Biochemist: The target is choline-binding protein A from Lachnospiraceae, possibly just one domain: MFAVVPAFASPEHAKTGNFSWVTTNNSWVAYNEQGGLATGWIKYHDNIYYLNKSGVMKTGWIKEDNNWYYLKEDSGELITNQWVDNYYLDATGKMAKIR

The starting design is an 87-residue minibinder: QEEDIIQLILAIIALLIILIRAIRRGRSRRLRRRLRRRLRRARRRLRRSKRARDRIVNFEIMEDGKPEKRSITYAQLLAAAKALLAQ

Predicted complex (target, then binder):
Amino acid sequence: MFAVVPAFASPEHAKTGNFSWVTTNNSWVAYNEQGGLATGWIKYHDNIYYLNKSGVMKTGWIKEDNNWYYLKEDSGELITNQWVDNYYLDATGKMAKIR
Amino acid sequence: QEEDIIQLILAIIALLIILIRAIRRGRSRRLRRRLRRRLRRARRRLRRSKRARDRIVNFEIMEDGKPEKRSITYAQLLAAAKALLAQ
């Protein structure tokens, strides 16, 4: 039996680190302390972000592992415990209610 | 191909920032090796572009939660990286 590496596509398992951010076109890219490209969910300071497979920071609505999340348009920060339009994002960032 | 060169240049910029911090902490051997590899790739790609050394890269970095605009030529970036590796 092979060792199972949890591949959690969720903000709860974001990798924490002191990332370095750069951009040339308002599409931000983050690098970890080893100089490698950051991808997936990361936690930088007290905020959570999502970087696609090319390392580009996402904004707006994204769907990951059958859940919807919202990343602020201006900063890329995950929204939790508040309404965005008619959708409520719970404490983990998952869209949980509609009004 | 232009996006591939830009991505490599951004990776070098980020690595320079990271390396400067790592040198202050005395842990830089792996980062120096990674920087050397990226520099070799950049030099190979720039050999094909006749005026590439004078091309300006306008970029932004995050400083204290605030974007800061910077500008550097390809030549200046490569020279800075070489100087840092020689320390």

How does it sit?

Structural biologist: Every structure and outcome here is computed rather than measured. The binder's first helix lies against target Ser20, Val22, Thr24, Tyr31 and Glu33, and its second meets target Gln34 and Gly35. A binder strand pairs with the target's backbone at Trp21 and Thr23 and rests against target Trp28. Each trial edits the best design so far, the parent.

Biochemist: Binder Arg43, in the second helix, makes no lasting target contact. Weaker or stronger with Arg43Leu?

Structural biologist: Stronger, by prediction, so this becomes the parent. Leucine makes no contact either, suggesting an indirect effect. Binder Arg27 gains a salt bridge to target Glu33 and binder Leu10 reaches target Thr23, although binder Arg34 loses a hydrogen bond.

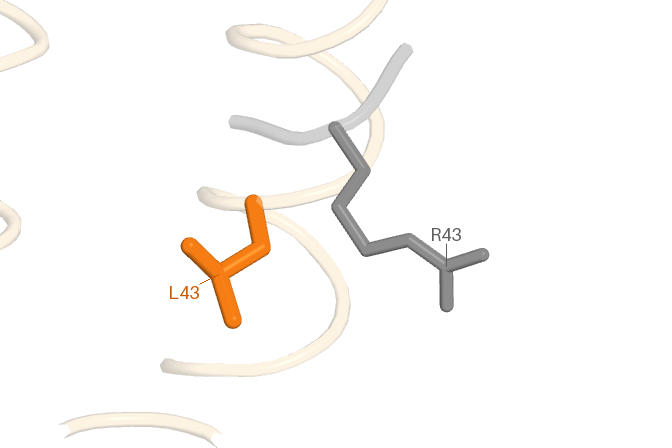
Arg43Leu, with the old side chain gray and the new orange; target residues, blue in close-ups, are too distant to appear. Each close-up shows one of several predicted models, with close polar atoms joined by dashes; the description keeps to bonds found in a majority of the models.

Biochemist: Binder Ala14 touches target Tyr31, and loop residue Arg27 has that salt bridge. What is the expected affinity change for Ala14Phe with Arg27Glu?

Structural biologist: A large decrease, with no reliable pose. Phenylalanine may crowd the interface and glutamate may repel target Glu33, but the two effects can't be separated.

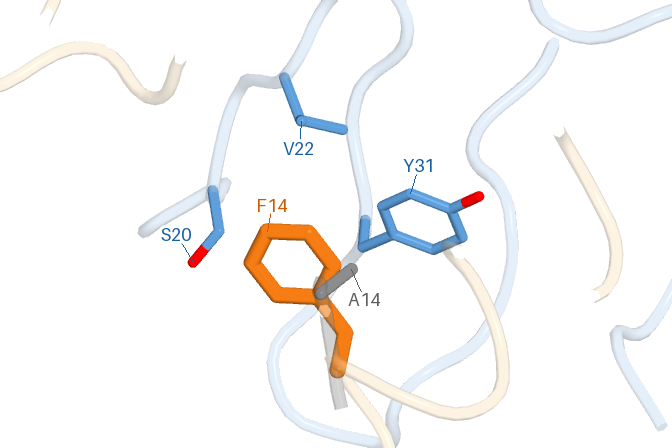
Ala14Phe beside target Ser20, Val22 and Tyr31.

Biochemist: On the binder's strand, Met62 pairs with the backbone of target Trp21 and lies against both Trp21 and Trp28. If we make Met62Lys, do we lose affinity?

Structural biologist: Yes, predicted affinity falls. Lysine keeps those contacts, but its charge may be costlier to tuck against the rings.

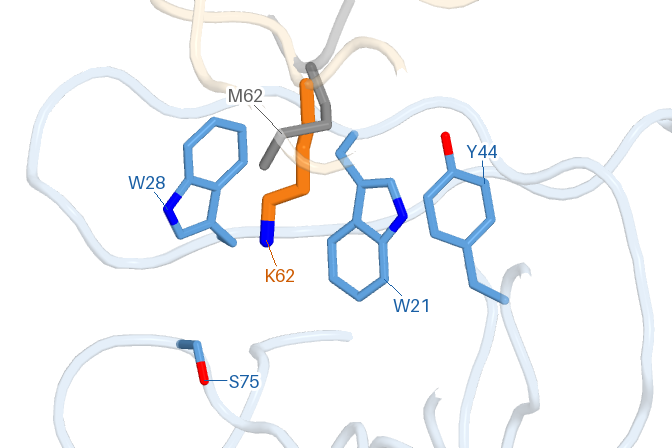
Met62Lys with target Trp21, Trp28 and Tyr44.

Biochemist: Binder Ala11, in the first helix, only grazes target Tyr31 in the parent. Tell me if Ala11Glu together with Met62Lys compromises binding.

Structural biologist: It doesn't; the prediction strengthens, and both edits carry forward. Glu11 lies against target Tyr31, while Lys62 keeps methionine's contacts. Since lysine alone hurt, the gain probably comes from glutamate, whose longer side chain reaches the ring better.

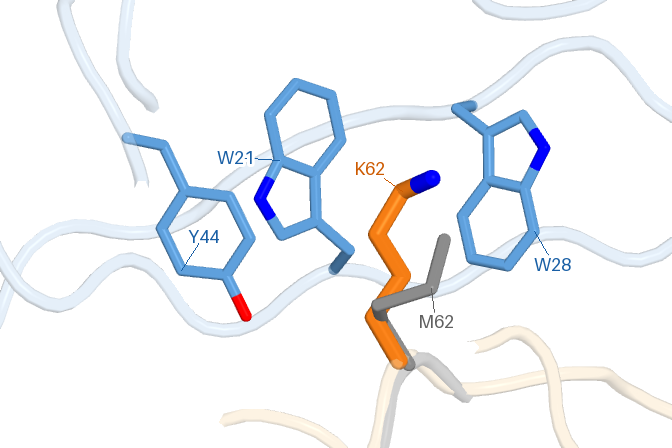
Met62Lys, here accompanying Ala11Glu, near target Trp21, Trp28 and Tyr44.

Biochemist: Binder Glu11 now rests on that tyrosine, and strand residue Ile61 skims target Trp21, Val22 and Trp28. Would Glu11Leu with Ile61Val be an upgrade?

Structural biologist: No, a large predicted downgrade. Both positions keep their contacts, but binder Leu10 loses target Thr23 and binder Leu15 loses target Gly35. The helix may shift, through either edit.

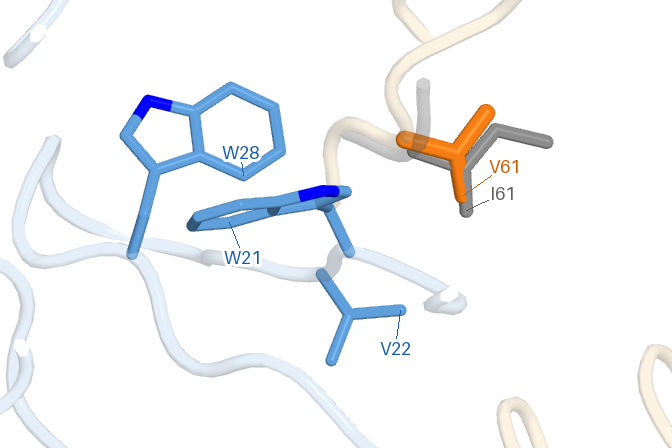
Ile61Val near target Trp21, Val22 and Trp28.

Biochemist: Binder Lys62 lies against the two target tryptophans. If the binder carried Lys62Glu, would binding get stronger?

Structural biologist: No, it is predicted to weaken sharply. Glutamate adds a hydrogen bond to target Tyr44, but binder Ile6, Leu10 and Glu60 lose packing around target Thr23 and Thr24. Those electron-rich rings may tolerate a negative charge even less than a positive one.

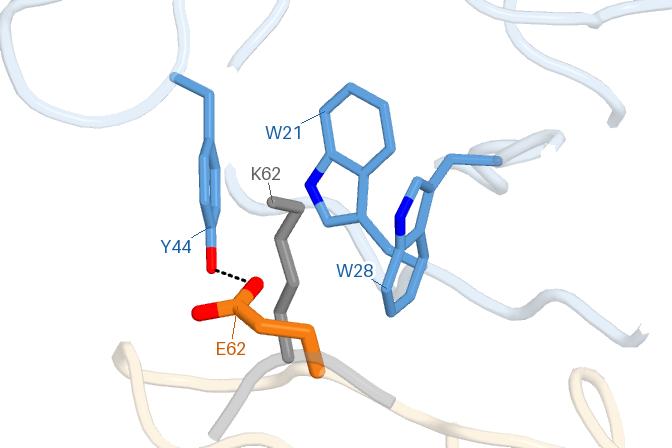
Lys62Glu with target Trp21, Trp28 and Tyr44.

Biochemist: Binder Leu31, in the second helix, touches target Gln34. Weaker or stronger with Leu31Tyr?

Structural biologist: Weaker, as modelled. The tyrosine turns to target Glu33, hydrogen-bonding to its backbone, while binder Ile18 loses touch with that glutamate. The larger ring may displace useful packing.

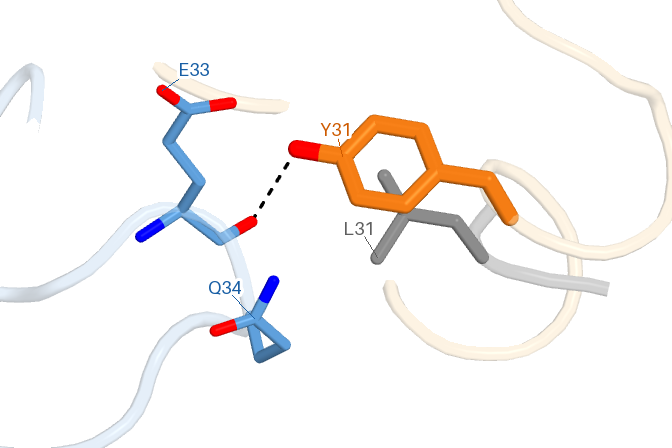
Leu31Tyr beside target Glu33 and Gln34.

Biochemist: Back to binder Ile61 and its light contacts with target Trp21, Val22 and Trp28. What change is expected from Ile61Leu alone?

Structural biologist: A large decrease in affinity, which the unchanged contacts don't explain. Isoleucine's branching near the backbone favors strands, so it may help hold this one in shape.

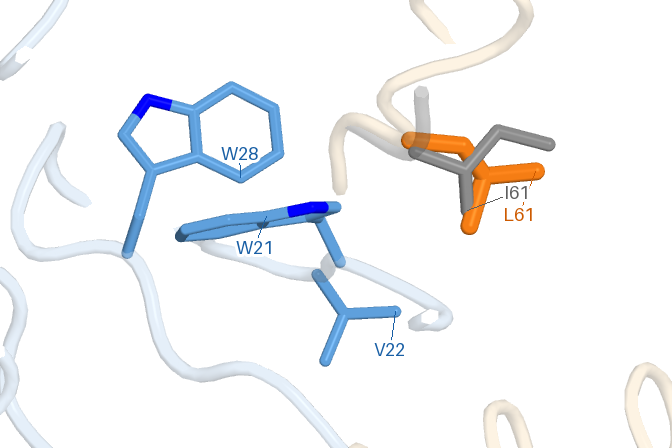
Ile61Leu near target Trp21, Val22 and Trp28.

Biochemist: Binder Asn58, on the same strand, just brushes target Thr24. Does Asn58Arg cost affinity?

Structural biologist: Yes, computed affinity falls. Arginine makes the same faint contact, so the interface offers no clear reason.

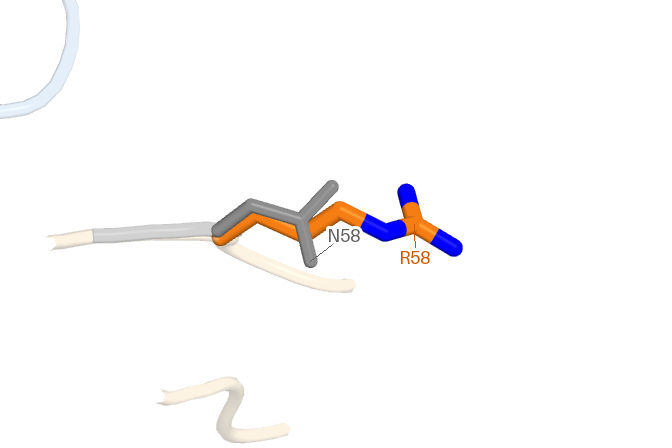
Asn58Arg, with no target residue close enough to draw.

Biochemist: Tell me if replacing that same lightly touching asparagine through Asn58Ile compromises binding.

Structural biologist: Yes, severely, in the prediction. The contact is again unchanged. Since both a charged and a nonpolar replacement lose, asparagine may support the binder's local shape.

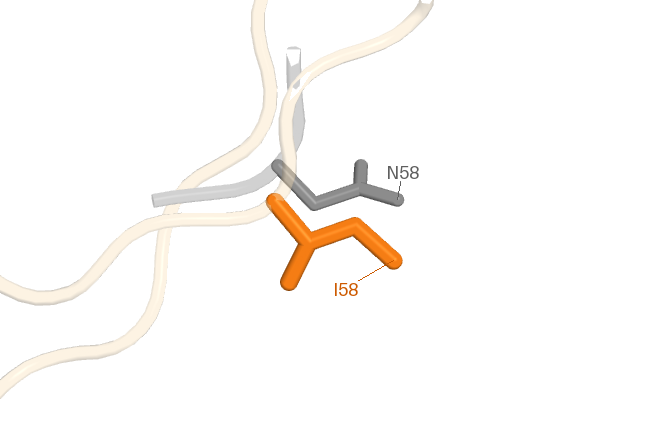
Asn58Ile, with no target residue close enough to draw.

Biochemist: Binder Leu15, in the first helix, sits against target Gly35. Suppose someone swapped in Leu15Ile. An upgrade?

Structural biologist: No, a predicted downgrade. Isoleucine has no steady contact, probably because its branching leaves less bulk at the tip to reach the glycine.

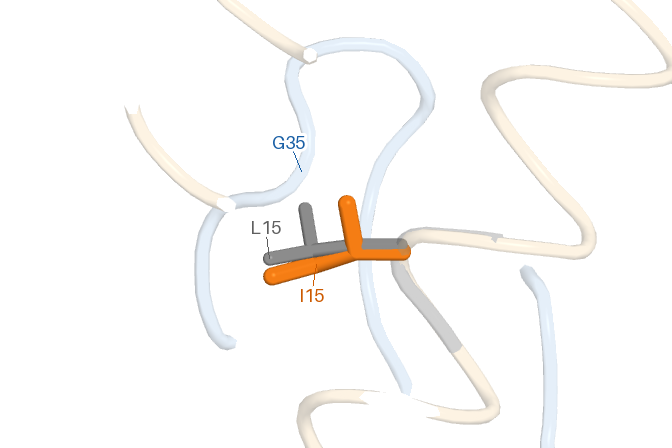
Leu15Ile near target Gly35.

Biochemist: In that helix, binder Leu10 covers target Val22, Thr23 and Thr24. Would Leu10Gln make binding stronger?

Structural biologist: No, modelled binding weakens greatly. Glutamine hydrogen-bonds to target Thr24 and reaches Val29 but leaves Thr23, and binder Ile6, Glu11 and Leu15 each lose a contact. The polar bonds apparently can't replace the nonpolar packing.

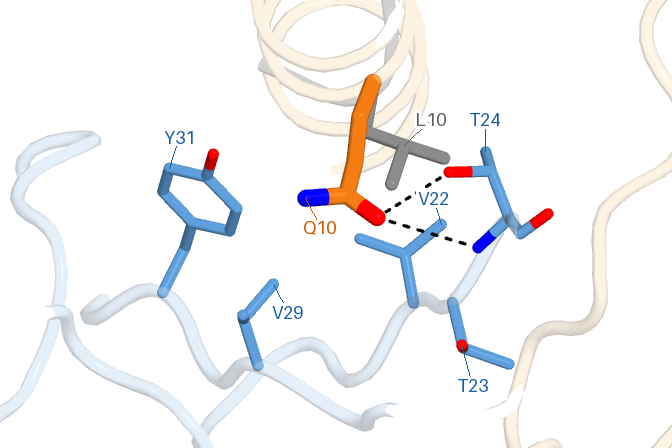
Leu10Gln among target Val22, Thr23, Thr24, Val29 and Tyr31.

Biochemist: Binder Arg34, in the second helix, now only grazes target Gln34. Weaker or stronger with Arg34Gln?

Structural biologist: Neither; predicted binding is about the same, and the parent stays. Glutamine's contact is just as light, so the charge seems dispensable.

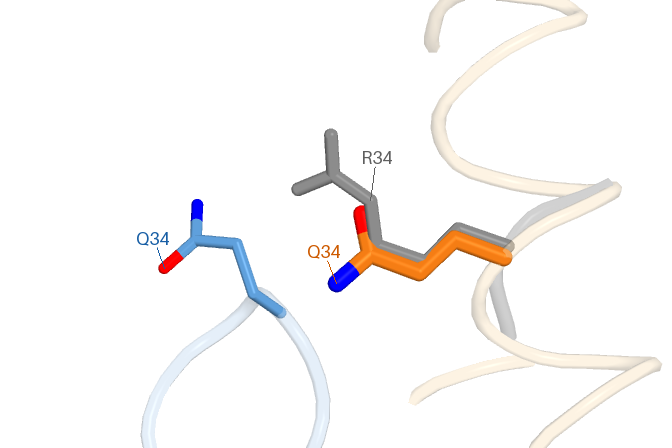
Arg34Gln beside target Gln34.

Biochemist: Binder Gln7, in the first helix, skims target Tyr31, and loop residue Gly65 skims target Tyr44 and His45. What is expected of Gln7Ile with Gly65Leu?

Structural biologist: A decrease in predicted affinity. Leu65 settles against both its target neighbors, while Ile7 makes no steady contact. Losing glycine might strain the loop, but either edit could be responsible.

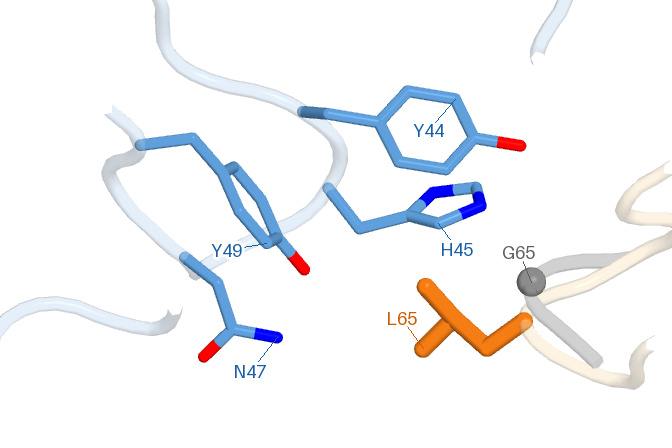
Gly65Leu near target Tyr44, His45, Asn47 and Tyr49.

Biochemist: Binder Ile18, in the first helix, touches target Ser20 and Glu33. If we make Ile18Leu, do we lose affinity?

Structural biologist: No, we are predicted to gain it, and this becomes the parent. Leucine keeps target Ser20 and trades Glu33 for Asn32. Binder Ala14 gains a backbone hydrogen bond to target Ser20 and touches target Val22, while binder Arg21 moves its hydrogen bond from that serine to the backbone of target Asn18. Leucine's shape probably lets the helix sit closer.

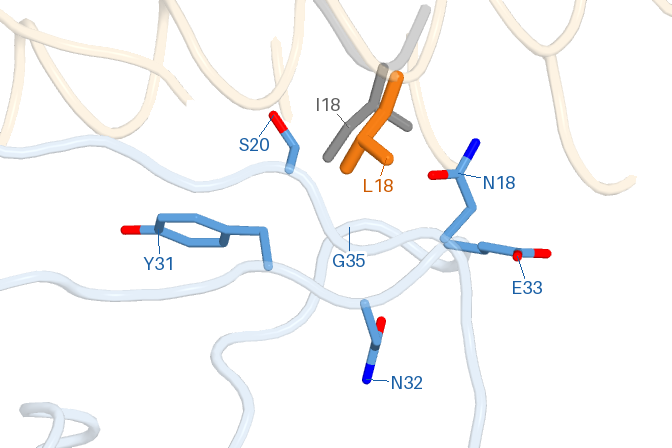
Ile18Leu among target Asn18, Ser20, Tyr31, Asn32 and Glu33.

Biochemist: Binder Ile6, early in that helix, rests on target Thr24, while Tyr74, in the third helix, has no lasting contact. Tell me if Ile6Met with Tyr74Ile compromises binding.

Structural biologist: No, predicted binding is about the same, so the parent stays. Methionine offers target Thr24 similar nonpolar contact, and Ile74 remains clear of the interface.

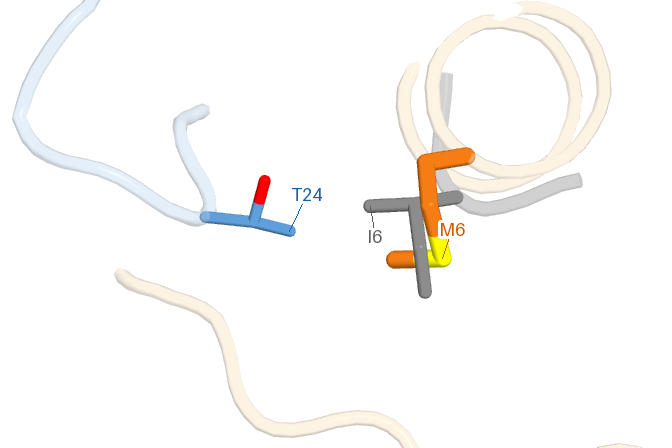
Ile6Met against target Thr24.

Biochemist: Binder Leu10 still covers target Val22 through Thr24, and Ala79, in the third helix, makes no steady contact. Would Leu10Ala with Ala79Glu be an upgrade?

Structural biologist: No, a large computed downgrade. Ala10 reaches only target Val22, which binder Ala14 no longer touches. Lost leucine packing would fit the glutamine result, though Glu79, still without contacts, could affect the fold.

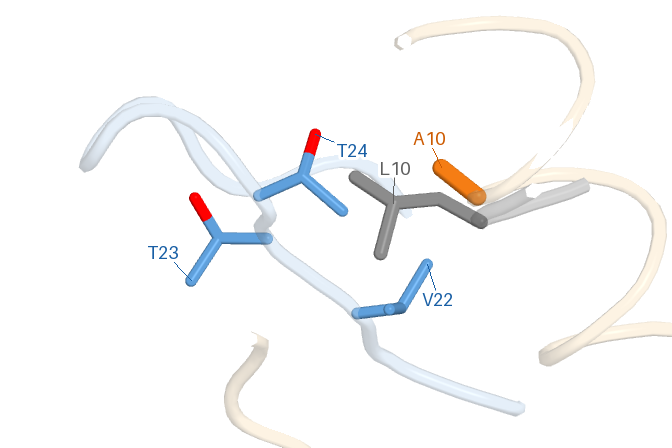
Leu10Ala near target Val22, Thr23 and Thr24.

Biochemist: Which design comes out best?

Structural biologist: The one carrying Ala11Glu, Ile18Leu, Arg43Leu and Met62Lys. It is predicted to bind far better than the start, with a confidently modelled interface: QEEDIIQLILEIIALLILLIRAIRRGRSRRLRRRLRRRLRRALRRLRRSKRARDRIVNFEIKEDGKPEKRSITYAQLLAAAKALLAQ

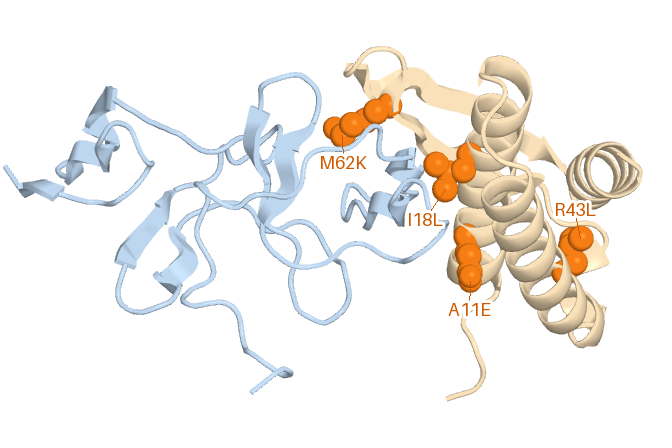
The final complex, target pale blue and binder pale orange, with side chains that differ from the start as orange spheres.

Biochemist: So what does this target want?

Structural biologist: The predictions favor a closely seated helix beside a paired strand. On the binder's helix, that means nonpolar side chains at 6 and 10 over target Val22 through Thr24, glutamate at 11 against target Tyr31, and leucine rather than isoleucine at 15 and 18. Binder Ala14 fits close to the target and Arg27 pairs with target Glu33, though neither was tested alone. Binder Arg21 and Arg38 hydrogen-bond to the target's backbone, and Leu31 rests on target Gln34.

On the binder's strand, they favor keeping Asn58, Ile61 and the backbone pairing of Glu60 with target Thr23. Position 62 suits a long side chain against target Trp21 and Trp28: lysine is tolerated, though methionine fares better in direct comparison. Avoid glutamate there, glutamine at 10 and tyrosine at 31. Each adds hydrogen bonding, yet loses packing and predicted affinity.